The target is the broad specificity phosphatase PhoE from Kribbella.

Target sequence: MPTVFLVRHGEPGFPQIDAEGWRGPARDWAPLTAKGIEQAKAAGRDLRQVGAHRIVASPMTRALQTASLIAAETHLPLSAVEIDLREWLPDSTLSWRSLSDVQALSSDFEQCEGEWPSGETRRWEPLSSVRGRARAALRRQATGHSEPFIAVCHATVIRALTGHFHTEFCGIRVLEDVS

Starting nanobody, numbered sequentially along the chain: QVQLQESGGGLVQAGGSLRLSCAASERIPDNFAMGWFRQGPGKEREFAAAIIWSGGSTYYADSVKGRFTISRDNDKNTVYLQMNSLKPDDTAVYYCAAMSRLLLRGTKPLLGPAYWGQGTQVTVSS

Predicted structure:
């Protein structure tokens, strides 16, 4: 099974989106901040010497920009975009409107330890769903390959895959088994 | 291209001490670790000790913890392994290695690109 180097995207420029009053899906347009760009370049330099052969990424702008910067530093191809590497959904209806809505849904998610209580429904995506779809994406990308690869994704995706609750922007976690 | 040269191996009686050195031909990148692996007779190569070049964090296999001490001299691009209270089971070829810190995970070696020395024999007589 190939090793996967999981990378959290760099610092995103959400204040620009928030200042325009744009909400919900529009936050997916946020580019990296200047600091986020430097974080991505530094992660790319760290990843030059790990034997990875290609890069896959989440479809969200912050992840794609991070992956592009890592590709430049490593001279590796960004070979795939995997929808199933997208971040945890605080609202599966895609209709959340404010940061306070997301904070409330996130708080409930943490109080429930990431899973819907028995007999109840929630708007937020359970952690087990994030884990299942992220594993499926990594397995698809590992099929027919023995070489390590880089996967640029998000904090909750990395948590679901590895158990690490916190990963800094452009932090790197190593996953040895994608089964 | 980094070349690694070990020295300090030899024959020692049980309970004795040895100090291994490994000099790198070039400056070690800050994101690298240097360390020691060993291969005993009829055994697979196993991790012994490592030090992260930046910051100096150290890692030891359970079998050597408390008896072996790894250290570095950044100016000389050199890593040292002080081996105390040696036992016959410590008999092995000791290999210096340098690799990205991302290829170290606790005390378990990861497969991946690494620079290796040619090895130095340590023999502990009973």
């Amino acid at each position: 099974m190939p090793t996967v180097f999981l990378v959290r995207h760099g610092e995103p420029g959400f204040p620009q989106i928030d200042a325009e009053g744009w909400r919900g899906p529009a936050r997916d347009w946020a580019p990296l901040t200047a600091k986020g760009i430097e974080q991505a370049k530094a992660a790319g330099r760290d990843l030059r010497q790990v034997g990875a052969h290609r890069i896959v990424a989440s479809p969200m702008t912050r992840a794609l920009q991070t992956a592009s910067l890592i590709a430049a530093e490593t001279h590796l191809p960004l070979s795939a975009v995997e929808i199933d590497l997208r971040e945890w959904l605080p609202d599966s209806t895609l209709s959340w409107r404010s940061l306070s809505d997301v904070q409330a849904l996130s708080s409930d998610f943490e109080q429930c330890e990431g899973e819907w209580p028995s007999g109840e429904t929630r708007r937020w995506e359970p952690l087990s769903s994030v884990r299942g779809r992220a594993r499926a994406a990594l397995r698809r990308q590992a099929t027919g390959h023995s070489e390590p690869f880089i996967a640029v994704c998000h904090a909750t995706v990395i948590r679901a895959l590895t158990g690490h609750f916190h990963t800094e922007f452009c932090g790197i976690r190593v996953l040895e088994d994608v089964s | 291209q980094v070349q690694l040269q070990e020295s300090g191996g030899g024959l020692v009686q049980a309970g004795g001490s040895l100090r291994l050195s490994c000099a790198a031909s070039e400056r070690i990148p800050d994101n690298f670790a240097m360390g020691w692996f060993r291969q005993g007779p009829g055994k697979e190569r196993e991790f012994a000790a490592a030090i992260i070049w930046s910051g100096g964090s150290t890692y030891y296999a359970d079998s050597v913890k408390g008896r072996f001490t790894i250290s570095r001299d950044n100016d000389k691009n050199t890593v040292y392994l002080q081996m105390n209270s040696l036992k016959p089971d410590d008999t092995a070829v000791y290999y210096c290695a340098a690799m990205s810190r991302l290829l170290l995970r606790g005390t378990k070696p990861l497969l991946g690109p690494a620079y290796w020395g040619q090895g130095t024999q340590v023999t502990v007589s009973s």

Every structure and every effect on binding described here is a computed prediction, not a measurement.

## Step 1: Pro113Leu

What does Pro113Leu do in the binder's CDR3 loop?

Result: Predicted binding is reduced. Pro113 rests against Val50 and Gly51 in a target loop, whereas the leucine variant cannot be placed reliably on the target. Proline may help hold this version of CDR3 in shape. The starting design remains the running best.

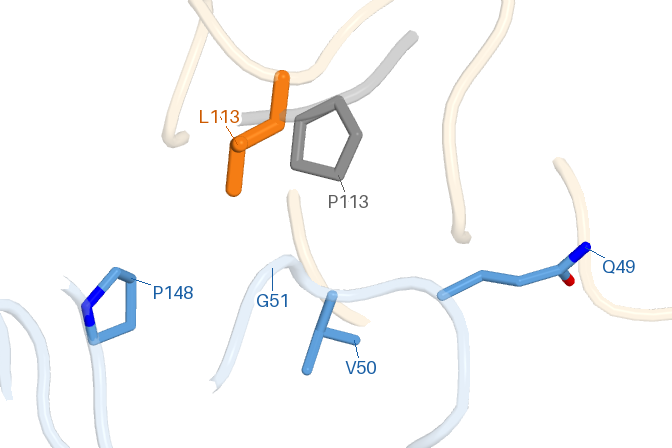
Pro113Leu near the target's Gln49, Val50, Gly51 and Pro148, with the old side chain gray, the new one orange and target residues blue. Throughout, dashed lines are the polar contacts of just the one model drawn; some don't hold up in repeat predictions, and the text doesn't count them.

## Step 2: Asn31Asp

How does the binder respond to Asn31Asp in CDR1?

Result: The mutation is predicted to be severely damaging. Asn31 lies against Asp46 on a target helix, and with aspartate no dependable complex emerges. The two side chains are similar in size, so repulsion between negative charges is a plausible cause.

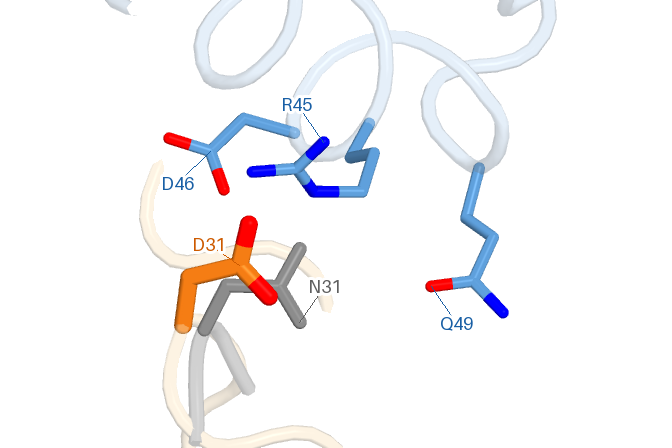
Asn31Asp laid onto the earlier design's pose, beside the target's Arg45, Asp46 and Gln49.

## Step 3: Gly112Lys

What follows from Gly112Lys in CDR3?

Result: Predicted binding is greatly reduced. Gly112 has no lasting contact with the target, yet the lysine variant has no convincing position on it. Contacts do not explain this, though the loop may need glycine's small size or backbone freedom.

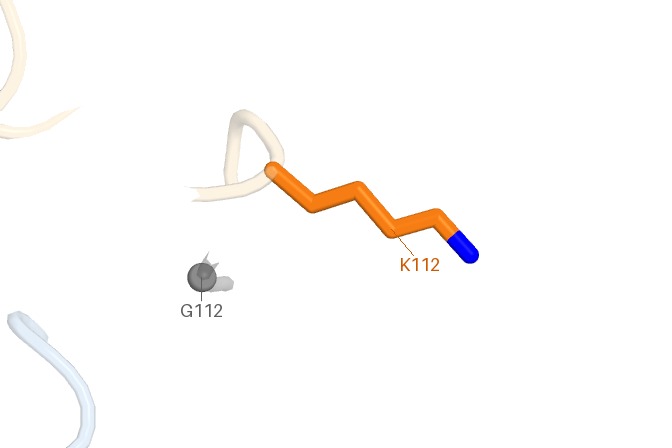
Gly112Lys, with no target residue close enough to be drawn.

## Step 4: Positions 32, 103, 110 and 113

How does the binder fare with Phe32Tyr in CDR1 plus Leu103Gln, Leu110Met and Pro113Ser in CDR3?

Result: The set is predicted to be highly damaging. In the running best, Phe32 meets the target's Gln49, Leu103 its Val50, Leu110 its Glu176, and Pro113 its Val50 and Gly51. The variant's placement is too uncertain to read. Surrounding hydrophobic Val50 with polar groups may be costly, but no single mutation can be blamed.

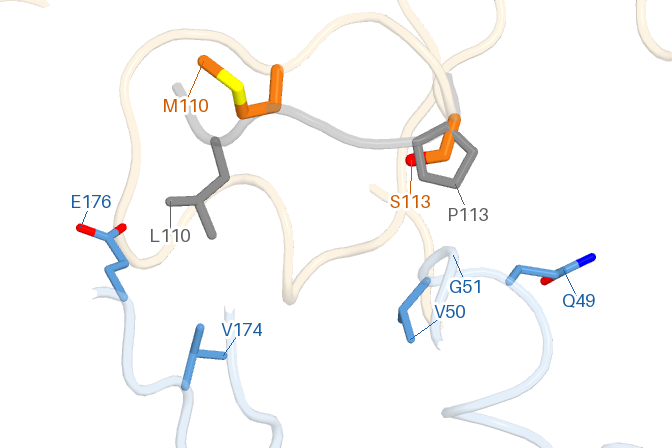
Leu110Met and Pro113Ser laid onto the earlier design's pose, near the target's Val50, Gly51, Val174 and Glu176.

## Step 5: Ser100Asn

What is the effect of Ser100Asn in CDR3?

Result: Predicted binding is improved. Ser100 only grazes the target's Asp46, Gln49 and Val50. Asparagine hydrogen bonds to the backbone of Asp46 and Arg48, where the helix gives way to a loop, and sits against Val50. Its amide apparently reaches backbone groups that serine is too short to engage. The binder's Tyr115 also gains a hydrogen bond to the target's Gln49. Asn100 joins the running best.

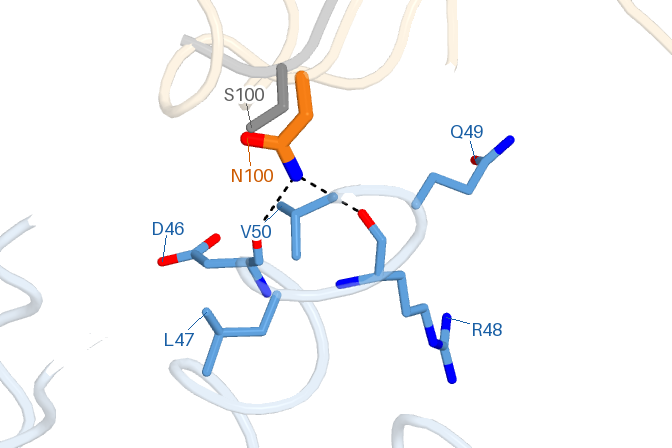
Ser100Asn beside the target's Asp46, Leu47, Arg48, Gln49 and Val50.

## Step 6: Leu110Ile

Does Leu110Ile in CDR3 make a difference?

Result: Predicted binding is essentially unchanged. Both isomers lie against the target's Glu176, and the binder's Arg105 picks up packing with that same glutamate. The branching of this side chain seems to matter little. Leu110 stays.

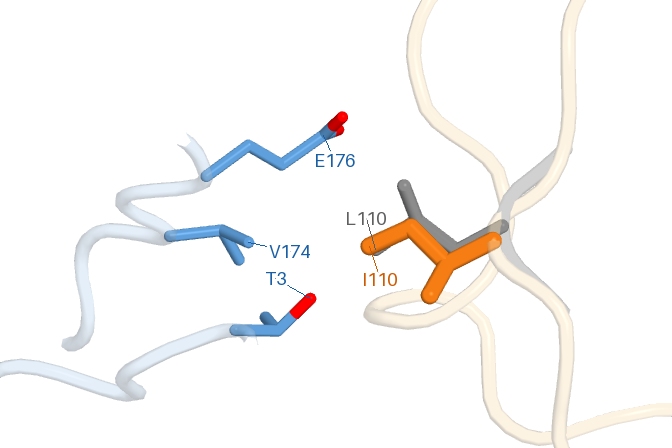
Leu110Ile near the target's Thr3, Val174 and Glu176.

## Step 7: Positions 105, 106, 109 and 113

What happens when CDR3 takes Arg105Gln, Gly106Ser, Pro109Leu and Pro113Leu together?

Result: The combination is predicted to be advantageous, and all four mutations enter the running best. Gln105 keeps arginine's contact with the target's Val174 but gives up the salt bridge to Glu176. Positions 106 and 109, previously without steady partners, now engage the target: Ser106 hydrogen bonds to Glu176, and Leu109 nestles against Thr3, Phe5 and Pro148. Leu113 covers Val50 and Gly51 as proline did.

Nearby, the binder's Thr107 gains a backbone hydrogen bond to the target's Glu176, while Lys108 leans on Glu176 and bonds to the backbone of Met1. The broader footprint may explain the gain, but credit belongs to the group. Pro113Leu was predicted to be damaging in step 1, so its effect may depend on the rest of the loop.

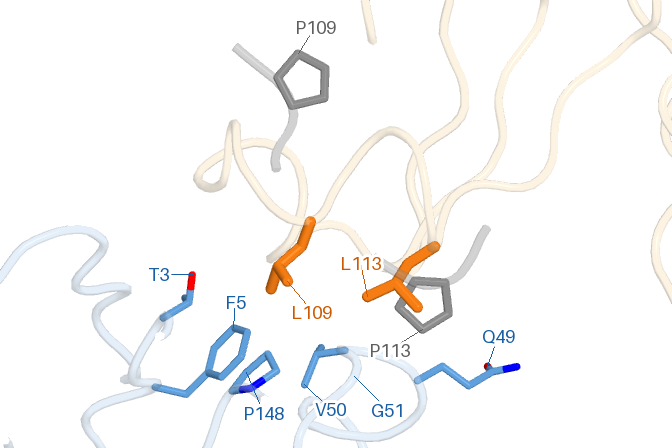
Pro113Leu and Pro109Leu with the target's Thr3, Phe5, Val50, Gly51 and Pro148.

## Step 8: Gly55Asp

What does Gly55Asp bring to CDR2?

Result: The mutation is predicted to be tolerated. Neither residue makes steady contact with the target, which probably explains why the added charge counts for so little. The running best keeps Gly55.

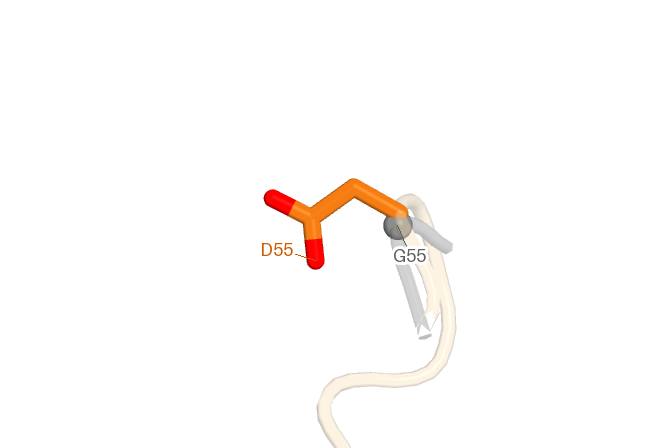
Gly55Asp, with no target residue near enough to be shown.

## Step 9: Asn31Trp

How does CDR1 take to Asn31Trp?

Result: Predicted binding is reduced. By now Asn31 just brushes the target's Arg45 and Asp46, whereas tryptophan presses against Asp46. A large, mostly nonpolar ring may be a poor neighbour for that carboxylate. Together with step 2, this suggests a preference for a small, neutral side chain, and Asn31 stays.

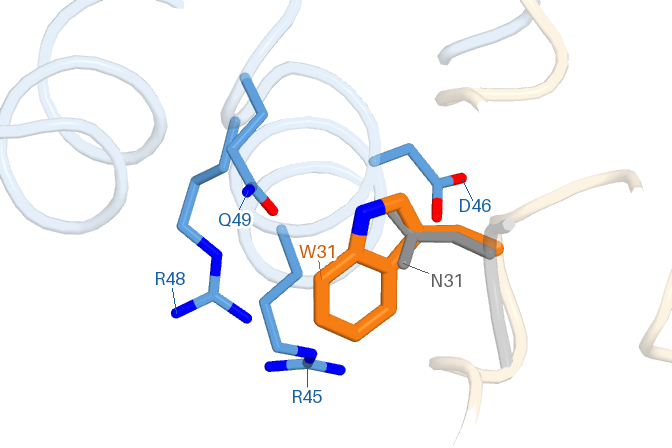
Asn31Trp beside the target's Arg45, Asp46, Arg48 and Gln49.

## Step 10: Asn100Ser

What happens when Asn100Ser restores the starting residue in the current CDR3?

Result: The reversal is predicted to be damaging. The hydrogen bonds to the target's Asp46 and Arg48 backbone disappear, leaving serine in glancing contact. The binder's Leu102 loses the target's Phe5 and meets Asp46, while Phe32 regains Gln49. Asn100 seems to help seat its neighbours too, and it is kept.

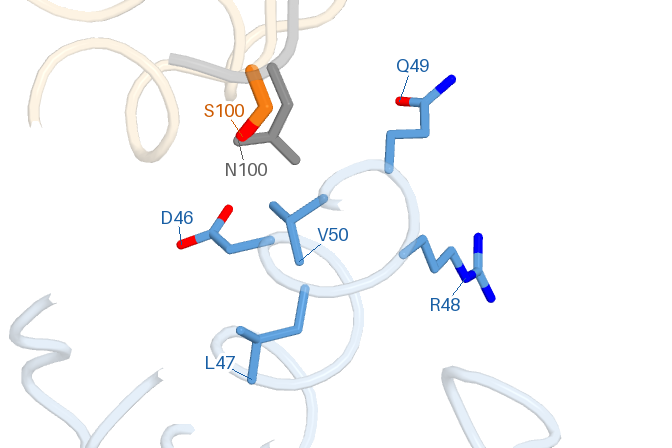
Asn100Ser near the target's Asp46, Leu47, Arg48, Gln49 and Val50.

## Step 11: Asn100Gly

What comes of removing that side chain with Asn100Gly?

Result: Predicted binding is reduced. Glycine keeps neither asparagine's hydrogen bonds nor its contact with the target's Val50. The binder's Phe32 settles on the target's Gln49, and Leu102 on Asp46 and Leu47, but this extra packing apparently cannot replace the amide.

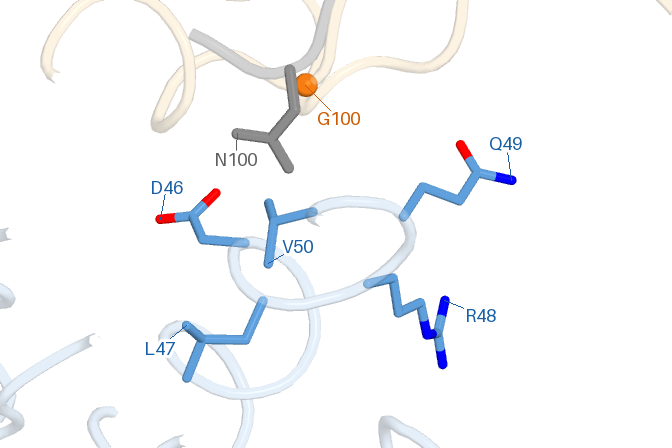
Asn100Gly with the target's Asp46, Leu47, Arg48, Gln49 and Val50.

## Step 12: Gln105Arg

Does it matter if Gln105Arg puts arginine back in CDR3?

Result: Predicted binding stays about the same. Both residues lie against Val174 on a target strand, and arginine's earlier salt bridge to Glu176 does not return. Either long side chain seems adequate, so Arg105Gln is unlikely to account for the gain in step 7. Gln105 remains.

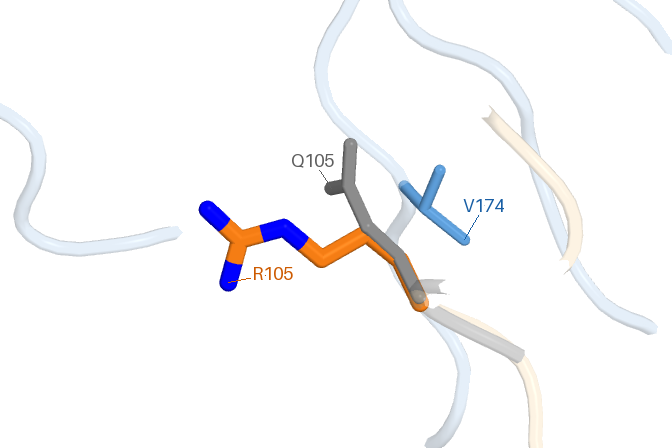
Gln105Arg next to the target's Val174.

## Step 13: Leu103Ile

How does Leu103Ile in CDR3 compare with the running best?

Result: This swap is predicted to be tolerated. Isoleucine, equally hydrophobic, takes over leucine's contact with the target's Val50. Elsewhere the binder's Leu102 leaves the target's Phe5, Gln105 leaves Val174, and Thr107 loses its backbone bond to Glu176, all without a clear cost. Leu103 is retained.

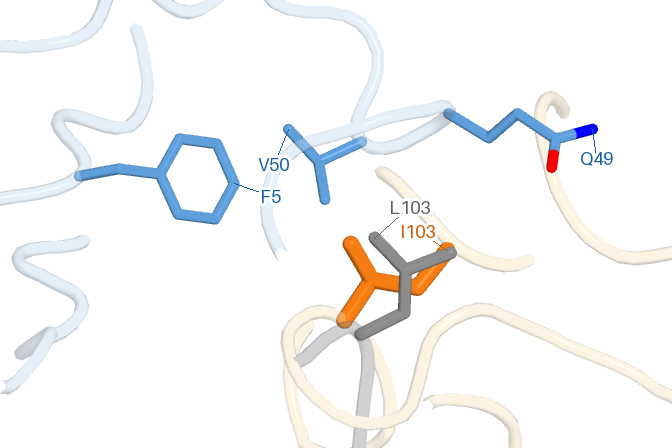
Leu103Ile near the target's Phe5, Gln49 and Val50.

## Step 14: Thr107Pro

What is the consequence of Thr107Pro in CDR3?

Result: Predicted binding is improved, and Pro107 joins the running best. Threonine's backbone hydrogen bond to the target's Glu176 is lost, and proline scarcely reaches that residue. However, the binder's Leu102 gains contact with the target's Val174, and Ser106 adds a hydrogen bond to Thr3. Proline's ring restricts the backbone, which may hold these neighbours in a better position.

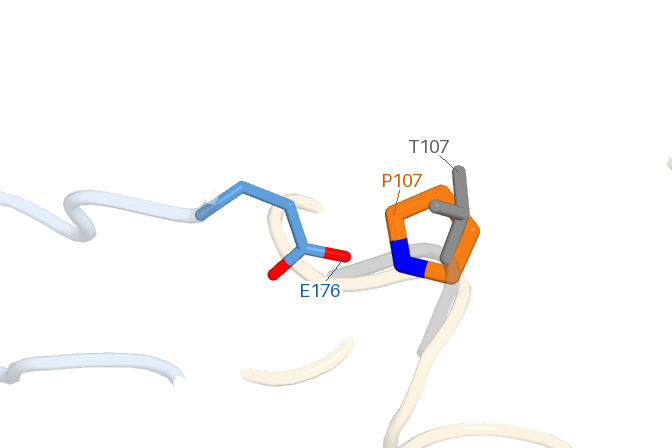
Thr107Pro beside the target's Glu176.

## Step 15: Positions 101, 102, 106 and 107

What do Arg101Tyr, Leu102Val, Ser106Asn and Pro107Ala do together in CDR3?

Result: Predicted binding is sharply reduced, and no trustworthy arrangement of the complex is found. In the running best, Leu102 fits against the target's hydrophobic Phe5, Val50, Ile172 and Val174, and Ser106 bonds to Thr3 and Glu176. Pro107 only skims Glu176, and Arg101 has no steady partner. Valine may be too short for the hydrophobic patch, and alanine may loosen the loop, but the effects cannot be separated.

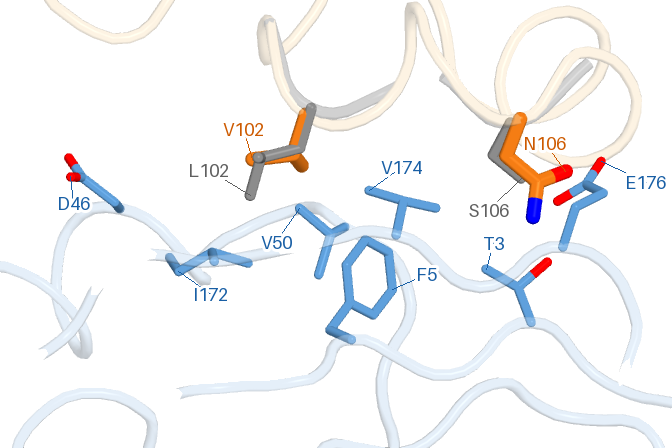
Leu102Val and Ser106Asn laid onto the earlier design's pose, near the target's Thr3, Phe5, Val50, Ile172, Val174 and Glu176.

## Step 16: Pro107Gly

How does CDR3 respond to Pro107Gly?

Result: The mutation is predicted to be damaging. Where proline makes only faint contact with the target's Glu176, glycine forms a backbone hydrogen bond, as threonine did. The added flexibility may cost more than this bond supplies, so Pro107 stays.

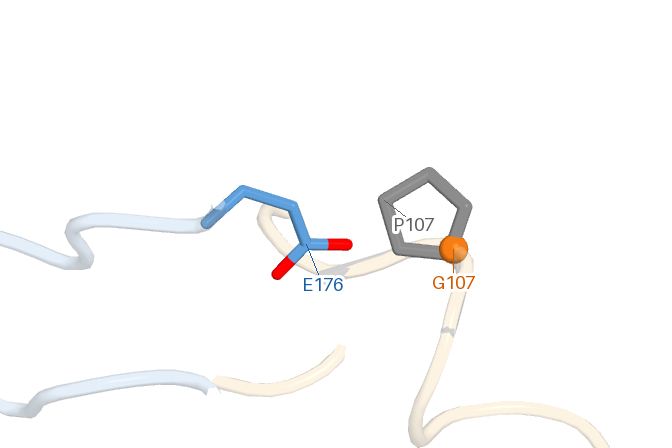
Pro107Gly next to the target's Glu176.

## Step 17: Pro107His

What does Pro107His do at the same position?

Result: Predicted binding is reduced. Histidine also makes the backbone bond to the target's Glu176, and the binder's Arg101 forms a salt bridge with the target's Asp46. Meanwhile the binder's Leu102 loses Val174, and its Tyr115 loses the bond to Gln49. Threonine, glycine and histidine all trail proline, suggesting that loop shape matters more here than a direct bond.

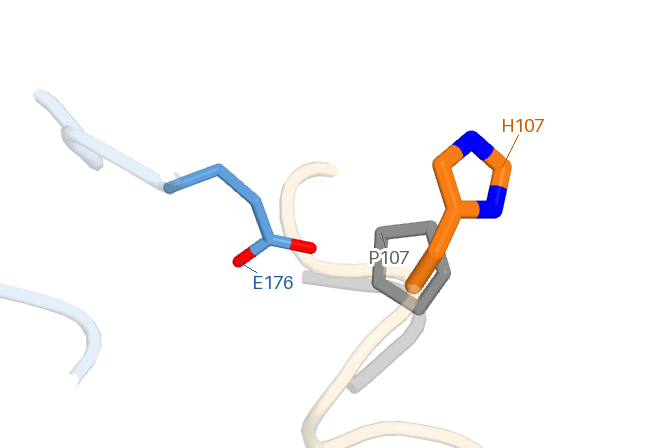
Pro107His near the target's Glu176.

## Step 18: Asn100Phe

What is the outcome of Asn100Phe in CDR3?

Result: This mutation is predicted to be severely damaging, and the binder can no longer be positioned with confidence. Phenylalanine's ring cannot reproduce asparagine's hydrogen bonds to the target's Asp46 and Arg48 backbone. It may also crowd the site, which would explain a larger penalty than with serine or glycine.

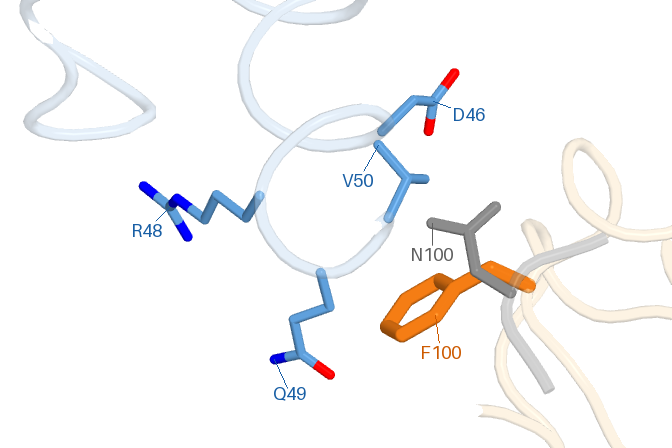
Asn100Phe beside the target's Asp46, Arg48, Gln49 and Val50.

## What this target wants

The best design overall is the one from step 14, carrying Ser100Asn, Arg105Gln, Gly106Ser, Thr107Pro, Pro109Leu and Pro113Leu. Its predicted binding is greatly improved over the start, although the modelled interface is only moderately certain.

Final sequence: QVQLQESGGGLVQAGGSLRLSCAASERIPDNFAMGWFRQGPGKEREFAAAIIWSGGSTYYADSVKGRFTISRDNDKNTVYLQMNSLKPDDTAVYYCAAMNRLLLQSPKLLLGLAYWGQGTQVTVSS

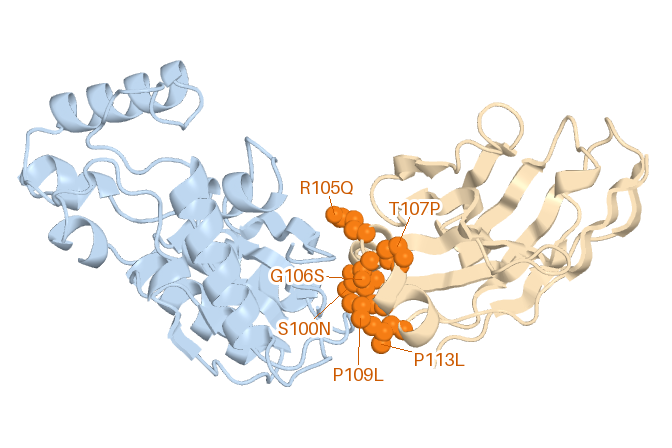
The whole final complex, with the target pale blue, the binder pale orange and side chains that differ from the start as orange spheres.

The predictions favor an interface carried almost entirely by CDR3. The clearest preferences are asparagine at 100, whose compact amide bonds to the target's Asp46 and Arg48 backbone, and proline at 107, which seems to shape the loop.

The favored design also covers the target's hydrophobic surface with aliphatic side chains: Leu102 on Phe5, Val50, Ile172 and Val174, Leu103 and Leu113 on Val50, and Leu109 on Thr3, Phe5 and Pro148. Polar residues line the edges, with Ser106 bonding to the target's Thr3 and Glu176, Lys108 to Met1 and Glu176, and Tyr115 to Gln49. Most of these roles are inferred from contacts or grouped mutations. There is latitude for isoleucine at binder positions 103 and 110, arginine at 105 and aspartate at 55.

The predictions argue against negative charge or a bulky ring at binder position 31, lysine at 112, and shrinking Asn100 or making it aromatic. They also discourage trading Pro107 for a more flexible residue, even one that adds a hydrogen bond.